# Editing a nanobody against a DUF695 protein

The target is a DUF695 domain-containing protein from an unclassified Dyadobacter, possibly one domain of it: MQSEFYPFQADDTRLYFDFLSVSPEKTIRKAVIFTPLSARKMFNLALVDVRPDGSVCDKTISNNGDFEKIMATVFQCVARFFEYYPWAQVYLQANTPARNRLYRIIISKELSQIKKYYEIYGTNDSVTEPFEVEKEYHHYIIKFKRI

The starting binder is a nanobody (VHH): QVQLVESGGGPVEAGGSLRLSCAASGRNPYLYNLAWFRQAPGKEREFLSVLAWFGQLLSIADSVKGRFTMSRDPAKITVYLQMNGLKPEDTAVYYCAARSIYQSGDGESESSYDDWGQGTQVTVSS

In silico complex, binder last:
Amino acid sequence: MQSEFYPFQADDTRLYFDFLSVSPEKTIRKAVIFTPLSARKMFNLALVDVRPDGSVCDKTISNNGDFEKIMATVFQCVARFFEYYPWAQVYLQANTPARNRLYRIIISKELSQIKKYYEIYGTNDSVTEPFEVEKEYHHYIIKFKRI
Amino acid sequence: QVQLVESGGGPVEAGGSLRLSCAASGRNPYLYNLAWFRQAPGKEREFLSVLAWFGQLLSIADSVKGRFTMSRDPAKITVYLQMNGLKPEDTAVYYCAARSIYQSGDGESESSYDDWGQGTQVTVSS
């Protein structure tokens, strides 16, 4: 276990995960949602806030010092997703430049651990390549390493 | 959009039980909060309960609280309405309704739901 993560629940399809993000000011239900894309084998990963009426918002940024713990939780959800869908590719794109920078920082920090089990790619201007720490990307693709 | 099919209705004696099912299909049916409504003859459609896509009960009407329970089978994209202690006044057409998890609003209002099933008749005899 590299980083602390929140306890989470997964549904039976492993396409929906939820957990509680706790800060000194508030508790927010968050969800990780995998949605199939039109590209074969590709799933979108969305990290969203869950409102009390059961609706979700993917535009809110929780910045209360727990982003590393949230992302560690997201990676645990990805691991559980790949237990069911080892053939799949996971597409990750942040809705804001600030969130995208945070994704890049966390992926860079954990890259050696991520690469033990996954292939991770970055895409710029339709060029997809293996993730490099010093590069900025528009989105990321994660694949499970199968022997 | 999601397609909804209700089943499990029919005649039942007062004091009896029924379990209604609502099967959701289409693109990404797991991205919907699902609700039960009913409509008795000559009356407006009445909210009963709404279950979040992650399986938590969000709301249930006081008129059925304690007698009706709602649950979900995410693997089959099916929700259930377990109805116990049925009374003649529970006689109605029971509808399943869906709203996208990306829509916010009053989850007890029928106007908040875009997708509806055709309904299943429940008839409670004395």

The site combines target strands bearing Y16, I33, V50, G54 and V56 with neighboring acidic loops. Numbering is sequential along each chain, not an antibody scheme. Every structure and outcome here is a model prediction, not an experimental result. Each trial edits the best design so far, called the incumbent.

## CDR3 and CDR1 on the strands and loops

Applied to this binder, I101Y+Y102F is predicted to be highly detrimental to binding. In the incumbent, both CDR3 residues rest on target V56, and I101 also forms a backbone-to-backbone hydrogen bond with it. The variant yields no reliable complex, so the added bulk at 101 and the lost hydroxyl at 102 cannot be told apart.

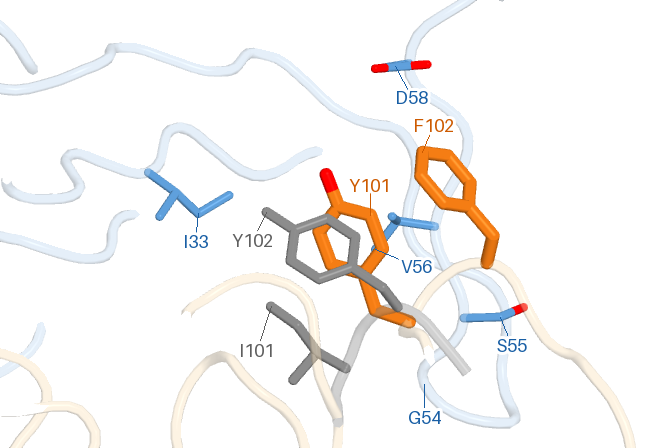
I101Y+Y102F near target I33, V56 and D58, with old side chains gray, new ones orange and target residues blue. In every panel, a dashed line is a polar contact in that particular model; a bond that most other predictions lack is treated as absent in the text.

For Y30R+D114A, the predicted binding outlook is positive, and this design becomes the incumbent. In CDR1, Y30 lies against target L15 and Y16 and hydrogen-bonds to the target's F34 backbone. R30 keeps only Y16 of these but forms salt bridges with target D11 and D12. Binder position 114 has no lasting contact either way, while binder R99 gains a salt bridge to target D53. Adding a positive charge and removing a negative one plausibly both suit this acidic surface.

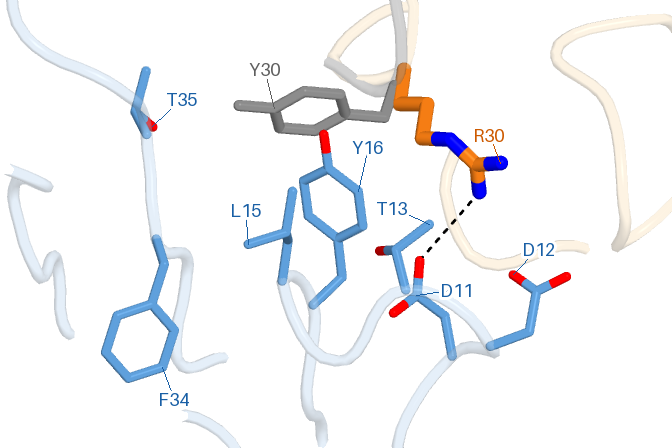
Y30R beside target D11, D12, L15 and Y16.

## CDR2 and CDR3 around target V56

The modeled complex suggests that L58I+I101Y greatly loosens binding. Locally, little looks amiss: I58 in CDR2 packs against target D53, which L58 only grazes, and Y101 keeps the V56 contacts while reaching target I33. Elsewhere, binder R30 and A75 lose their bonds to target D12, and binder W53 leaves target A31. These changes hardly explain so large a drop, though I101Y has now appeared in two discarded variants.

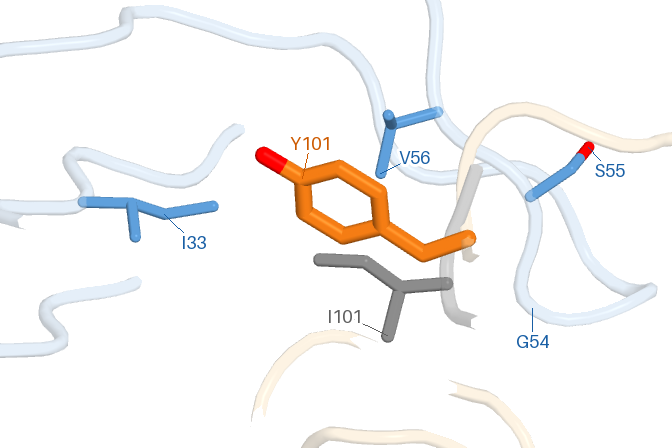
I101Y beside target I33 and V56.

For W53F+Q103K, the predicted call is no real difference, so the incumbent stays. In CDR2, W53 covers target Y16, A31, I33 and V56 and hydrogen-bonds to the target's G54 backbone. The smaller F53 cannot make that bond and touches target V50 and V56. K103, like Q103, merely brushes target S55. The tryptophan's hydrogen bond thus appears dispensable.

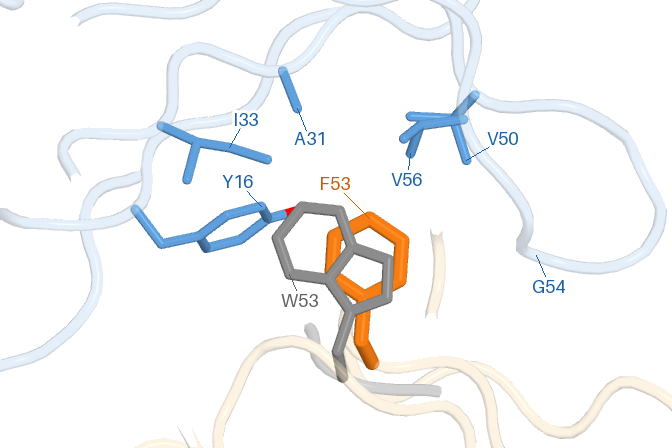
W53F among target Y16, I33, V50, G54 and V56.

## The target turn at D53 and G54

N28Q+N33F is predicted to harm binding severely, and no dependable pose emerges. In CDR1, N28 only skims target T35 and P36, but N33 sits against target G54 and hydrogen-bonds to its backbone. Phenylalanine is bulkier and has no polar side-chain group, making N33F the likelier cause.

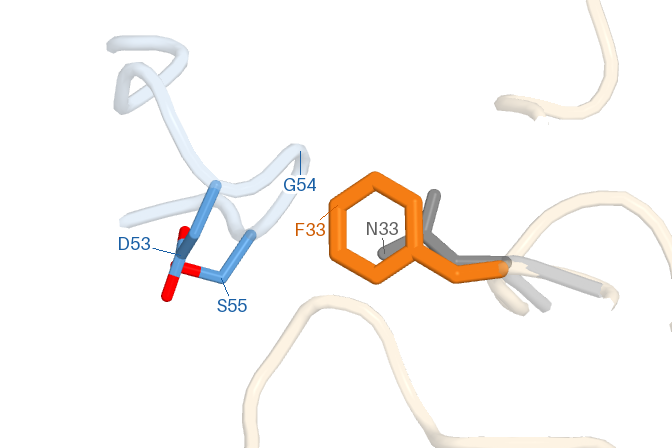
N33F near target D53, G54 and S55, with the variant laid onto the earlier design's pose.

With N28K+N33R+R99L+G105K, the computed binding outlook is strongly negative. The incumbent holds the target turn from several sides: N33 bonds to G54, R99 to both the backbone and carboxylate of D53, and the G105 backbone to D53. Replacing all three, along with peripheral N28, leaves no credible complex. Extra positive charge apparently cannot substitute for that arrangement.

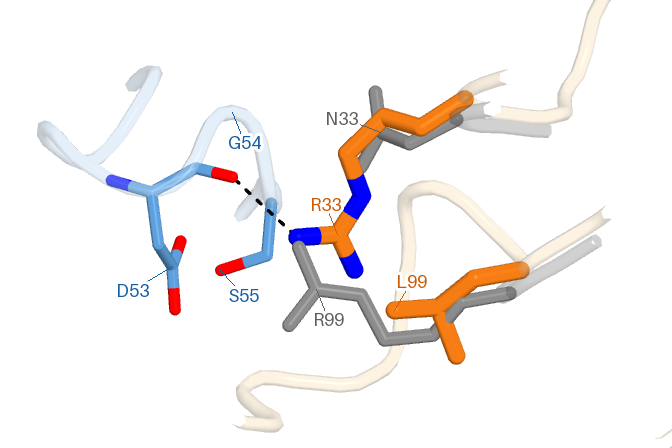
N33R and R99L near target D53, G54 and S55.

## The hydrophobic patch and its rim

The model suggests that W53F+F54Y+I101F+G107P tightens binding, and all four edits are carried forward. F53 now packs against target Y16, I33 and V56. Binder F54 touches just target V50, whereas Y54 also reaches target Y16 and R29. F101 adds target I33 to its V56 contacts, and P107 meets target D53, where glycine makes no lasting contact.

Meanwhile, binder R30 trades target D11, D12 and Y16 for L15 and the F34 backbone, and binder L31 gains target T35. Broader nonpolar packing may outweigh the lost salt bridges, but no single edit can take the credit.

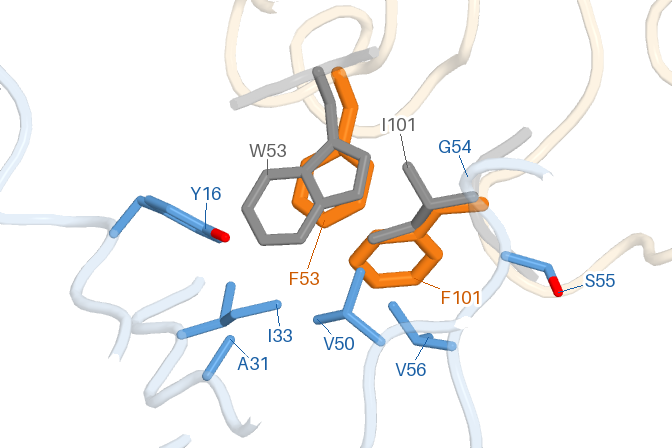
W53F and I101F against target Y16, I33, V50 and V56.

For R99K+F101I, the predicted call is worse. R99 hydrogen-bonds to the target's D53 backbone, while the shorter K99 scarcely reaches that residue despite its equal charge. I101 holds target V56 but gives up I33, and binder R30 shifts back toward target D11 and Y16. Either edit could account for the decline.

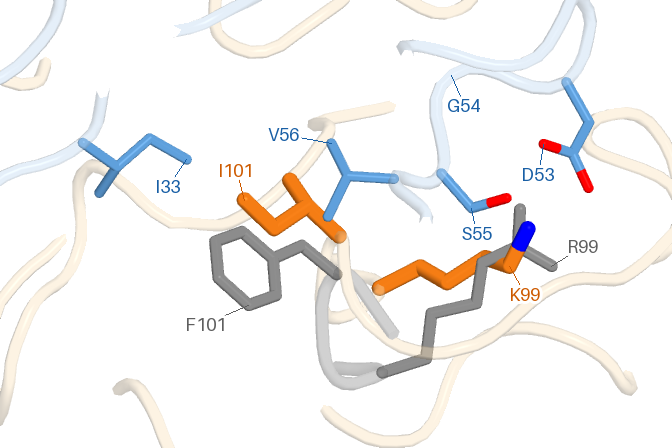
F101I and R99K near target I33, D53 and V56.

## CDR3 along target S55 to D58

Applied to the incumbent, N28I+N33T+Y102V+S104H is expected to be very damaging to binding, with no trustworthy pose. Binder N28 and S104 are marginal contacts. N33, however, bonds to target G54, and Y102 packs against target V56 while hydrogen-bonding to target D58. Threonine and valine may be too short to fill those roles.

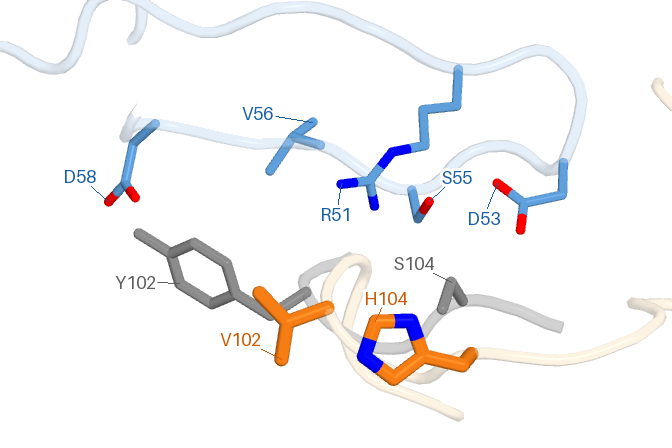
Y102V and S104H near target R51, S55, V56 and D58, with the variant overlaid on the earlier design's pose.

For Y54W+F101W+Y102L+S104Y, the predicted binding outlook is sharply negative. Tryptophans replace rings already seated on target Y16, R29 and V50 (binder 54) and on target I33 and V56 (binder 101). Leucine cannot make Y102's hydrogen bond, and tyrosine adds bulk at 104, near target R51, D53 and S55. Crowding is plausible, but there is no reliable structure to check.

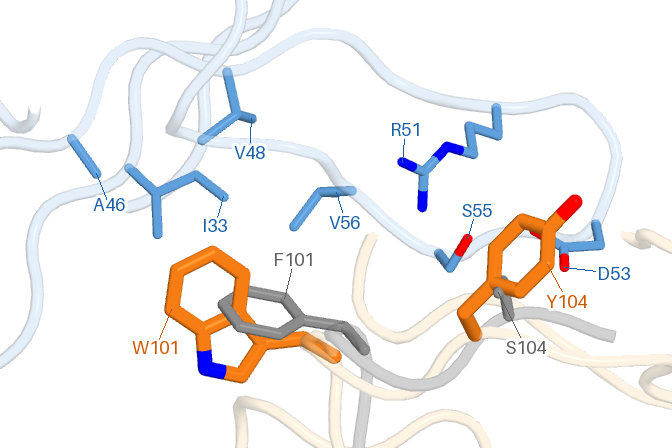
F101W and S104Y near target I33, R51, D53 and V56.

## The flanks of the site

Modeling suggests that R30Q+Q103L loosens binding drastically, leaving no convincing pose. R30 lies against target L15 and bonds to the target's F34 backbone, while Q103 hardly meets target S55. Glutamine at 30 offers neither arginine's charge and reach nor the original tyrosine's broad ring, which may matter, although Q103L could also contribute.

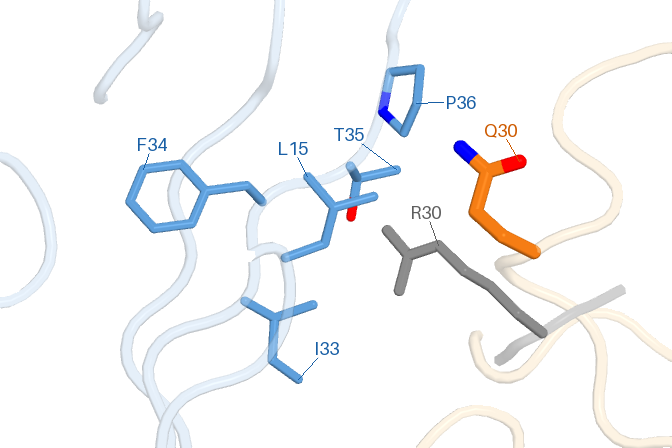
R30Q near target L15, F34 and T35.

For L58I+Q103L+S104G+P107S, the computed call is much worse, again without a settled pose. In the incumbent, L58 rests on target G54 and P107 on target D53, while 103 and 104 touch only lightly. Adding a glycine and removing a proline may make CDR3 too flexible. L58I and Q103L also both recur from earlier poor variants.

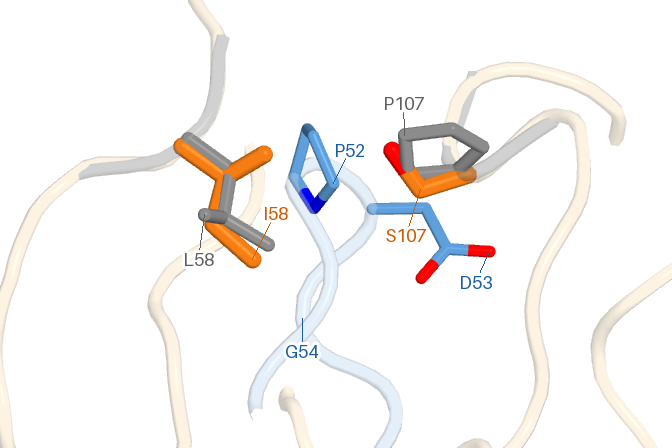
L58I and P107S near target P52, D53 and G54, with the variant placed on the earlier design's pose.

## CDR3 and CDR2 on the central strands

S100N+F101I is predicted to benefit binding, and it becomes the incumbent. Neither serine nor asparagine at 100 contacts the target steadily, and I101 keeps V56 while losing target I33. Binder R30, L31 and Y102 also lose, respectively, the target F34 bond, T35 packing and D58 bond. The contacts do not explain the gain, though N100 might help shape the loop. Because F101I is accepted here, R99K becomes the likelier cause of the earlier R99K+F101I decline.

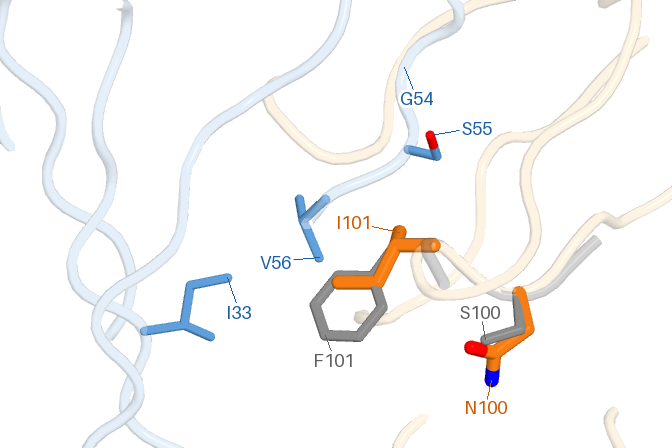
F101I and S100N near target I33, S55 and V56.

With Y54F+I101T+S104F+G105S, the modeled binding outlook is heavily negative, and no reliable complex forms. Y54F restores a residue that earlier incumbents tolerate, so suspicion falls more on CDR3. There, threonine puts a polar group against target V56, phenylalanine enlarges a lightly touching serine, and serine replaces the glycine whose backbone bonds to target D53.

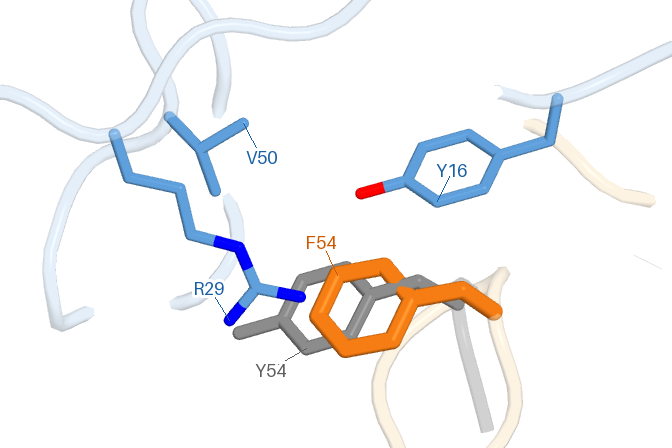
Y54F near target Y16, R29 and V50, with the variant superimposed on the earlier design's pose.

The model suggests that L58D+Y102V weakens binding greatly, with no dependable pose. Binder L58 rests on target G54, so aspartate there would bring a negative charge near target D53. Binder Y102 spans target V56 and D58, a surface valine probably cannot cover. Either change could be responsible.

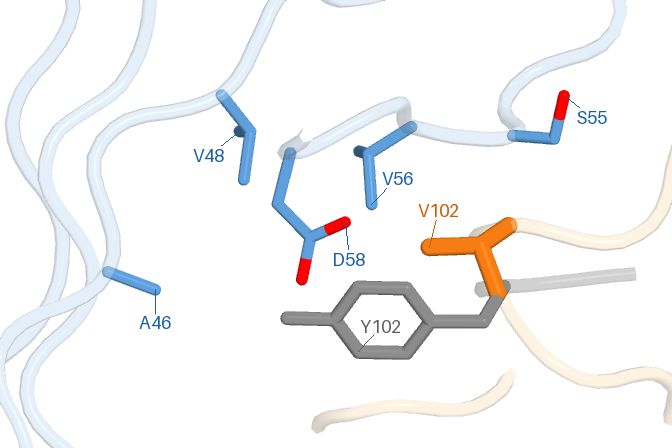
Y102V near target V56 and D58, with the variant laid onto the earlier design's pose.

## What this target wants

The best design carries Y30R+W53F+F54Y+S100N+G107P+D114A, with position 101 back at isoleucine. It has a confidently modeled interface and is predicted to bind far better than the start: QVQLVESGGGPVEAGGSLRLSCAASGRNPRLYNLAWFRQAPGKEREFLSVLAFYGQLLSIADSVKGRFTMSRDPAKITVYLQMNGLKPEDTAVYYCAARNIYQSGDPESESSYADWGQGTQVTVSS

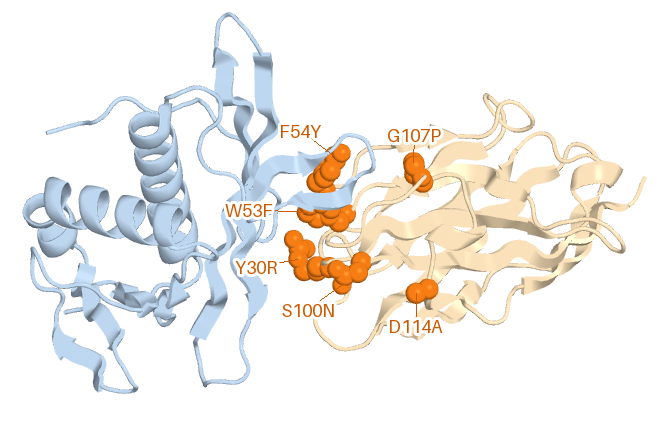
The whole final complex, with the target pale blue, the binder pale orange and side chains that differ from the start as orange spheres.

The predictions favor aromatic residues at binder 53 and 54, here phenylalanine and tyrosine, covering target Y16, R29, I33, V50 and V56. Binder 101 suits isoleucine or phenylalanine, with its backbone bonded to target V56 and Y102 packed alongside.

At the acidic loops, they favor arginine. In the final model, binder R30 forms a salt bridge with target D11 and contacts T13 and L15, while binder R99 grips target D53. The turn at target D53 and G54 is also held by the binder's small polar N33, nonpolar L58, G105 backbone and P107.

The predictions discourage replacing binder N33, L58, R99, Y102 or G105, and placing tyrosine, tryptophan or threonine at 101. Variants that alter binder S104 also fare poorly despite its slight contact. Each of these changes comes with other edits, so the warnings rest on combinations rather than isolated effects.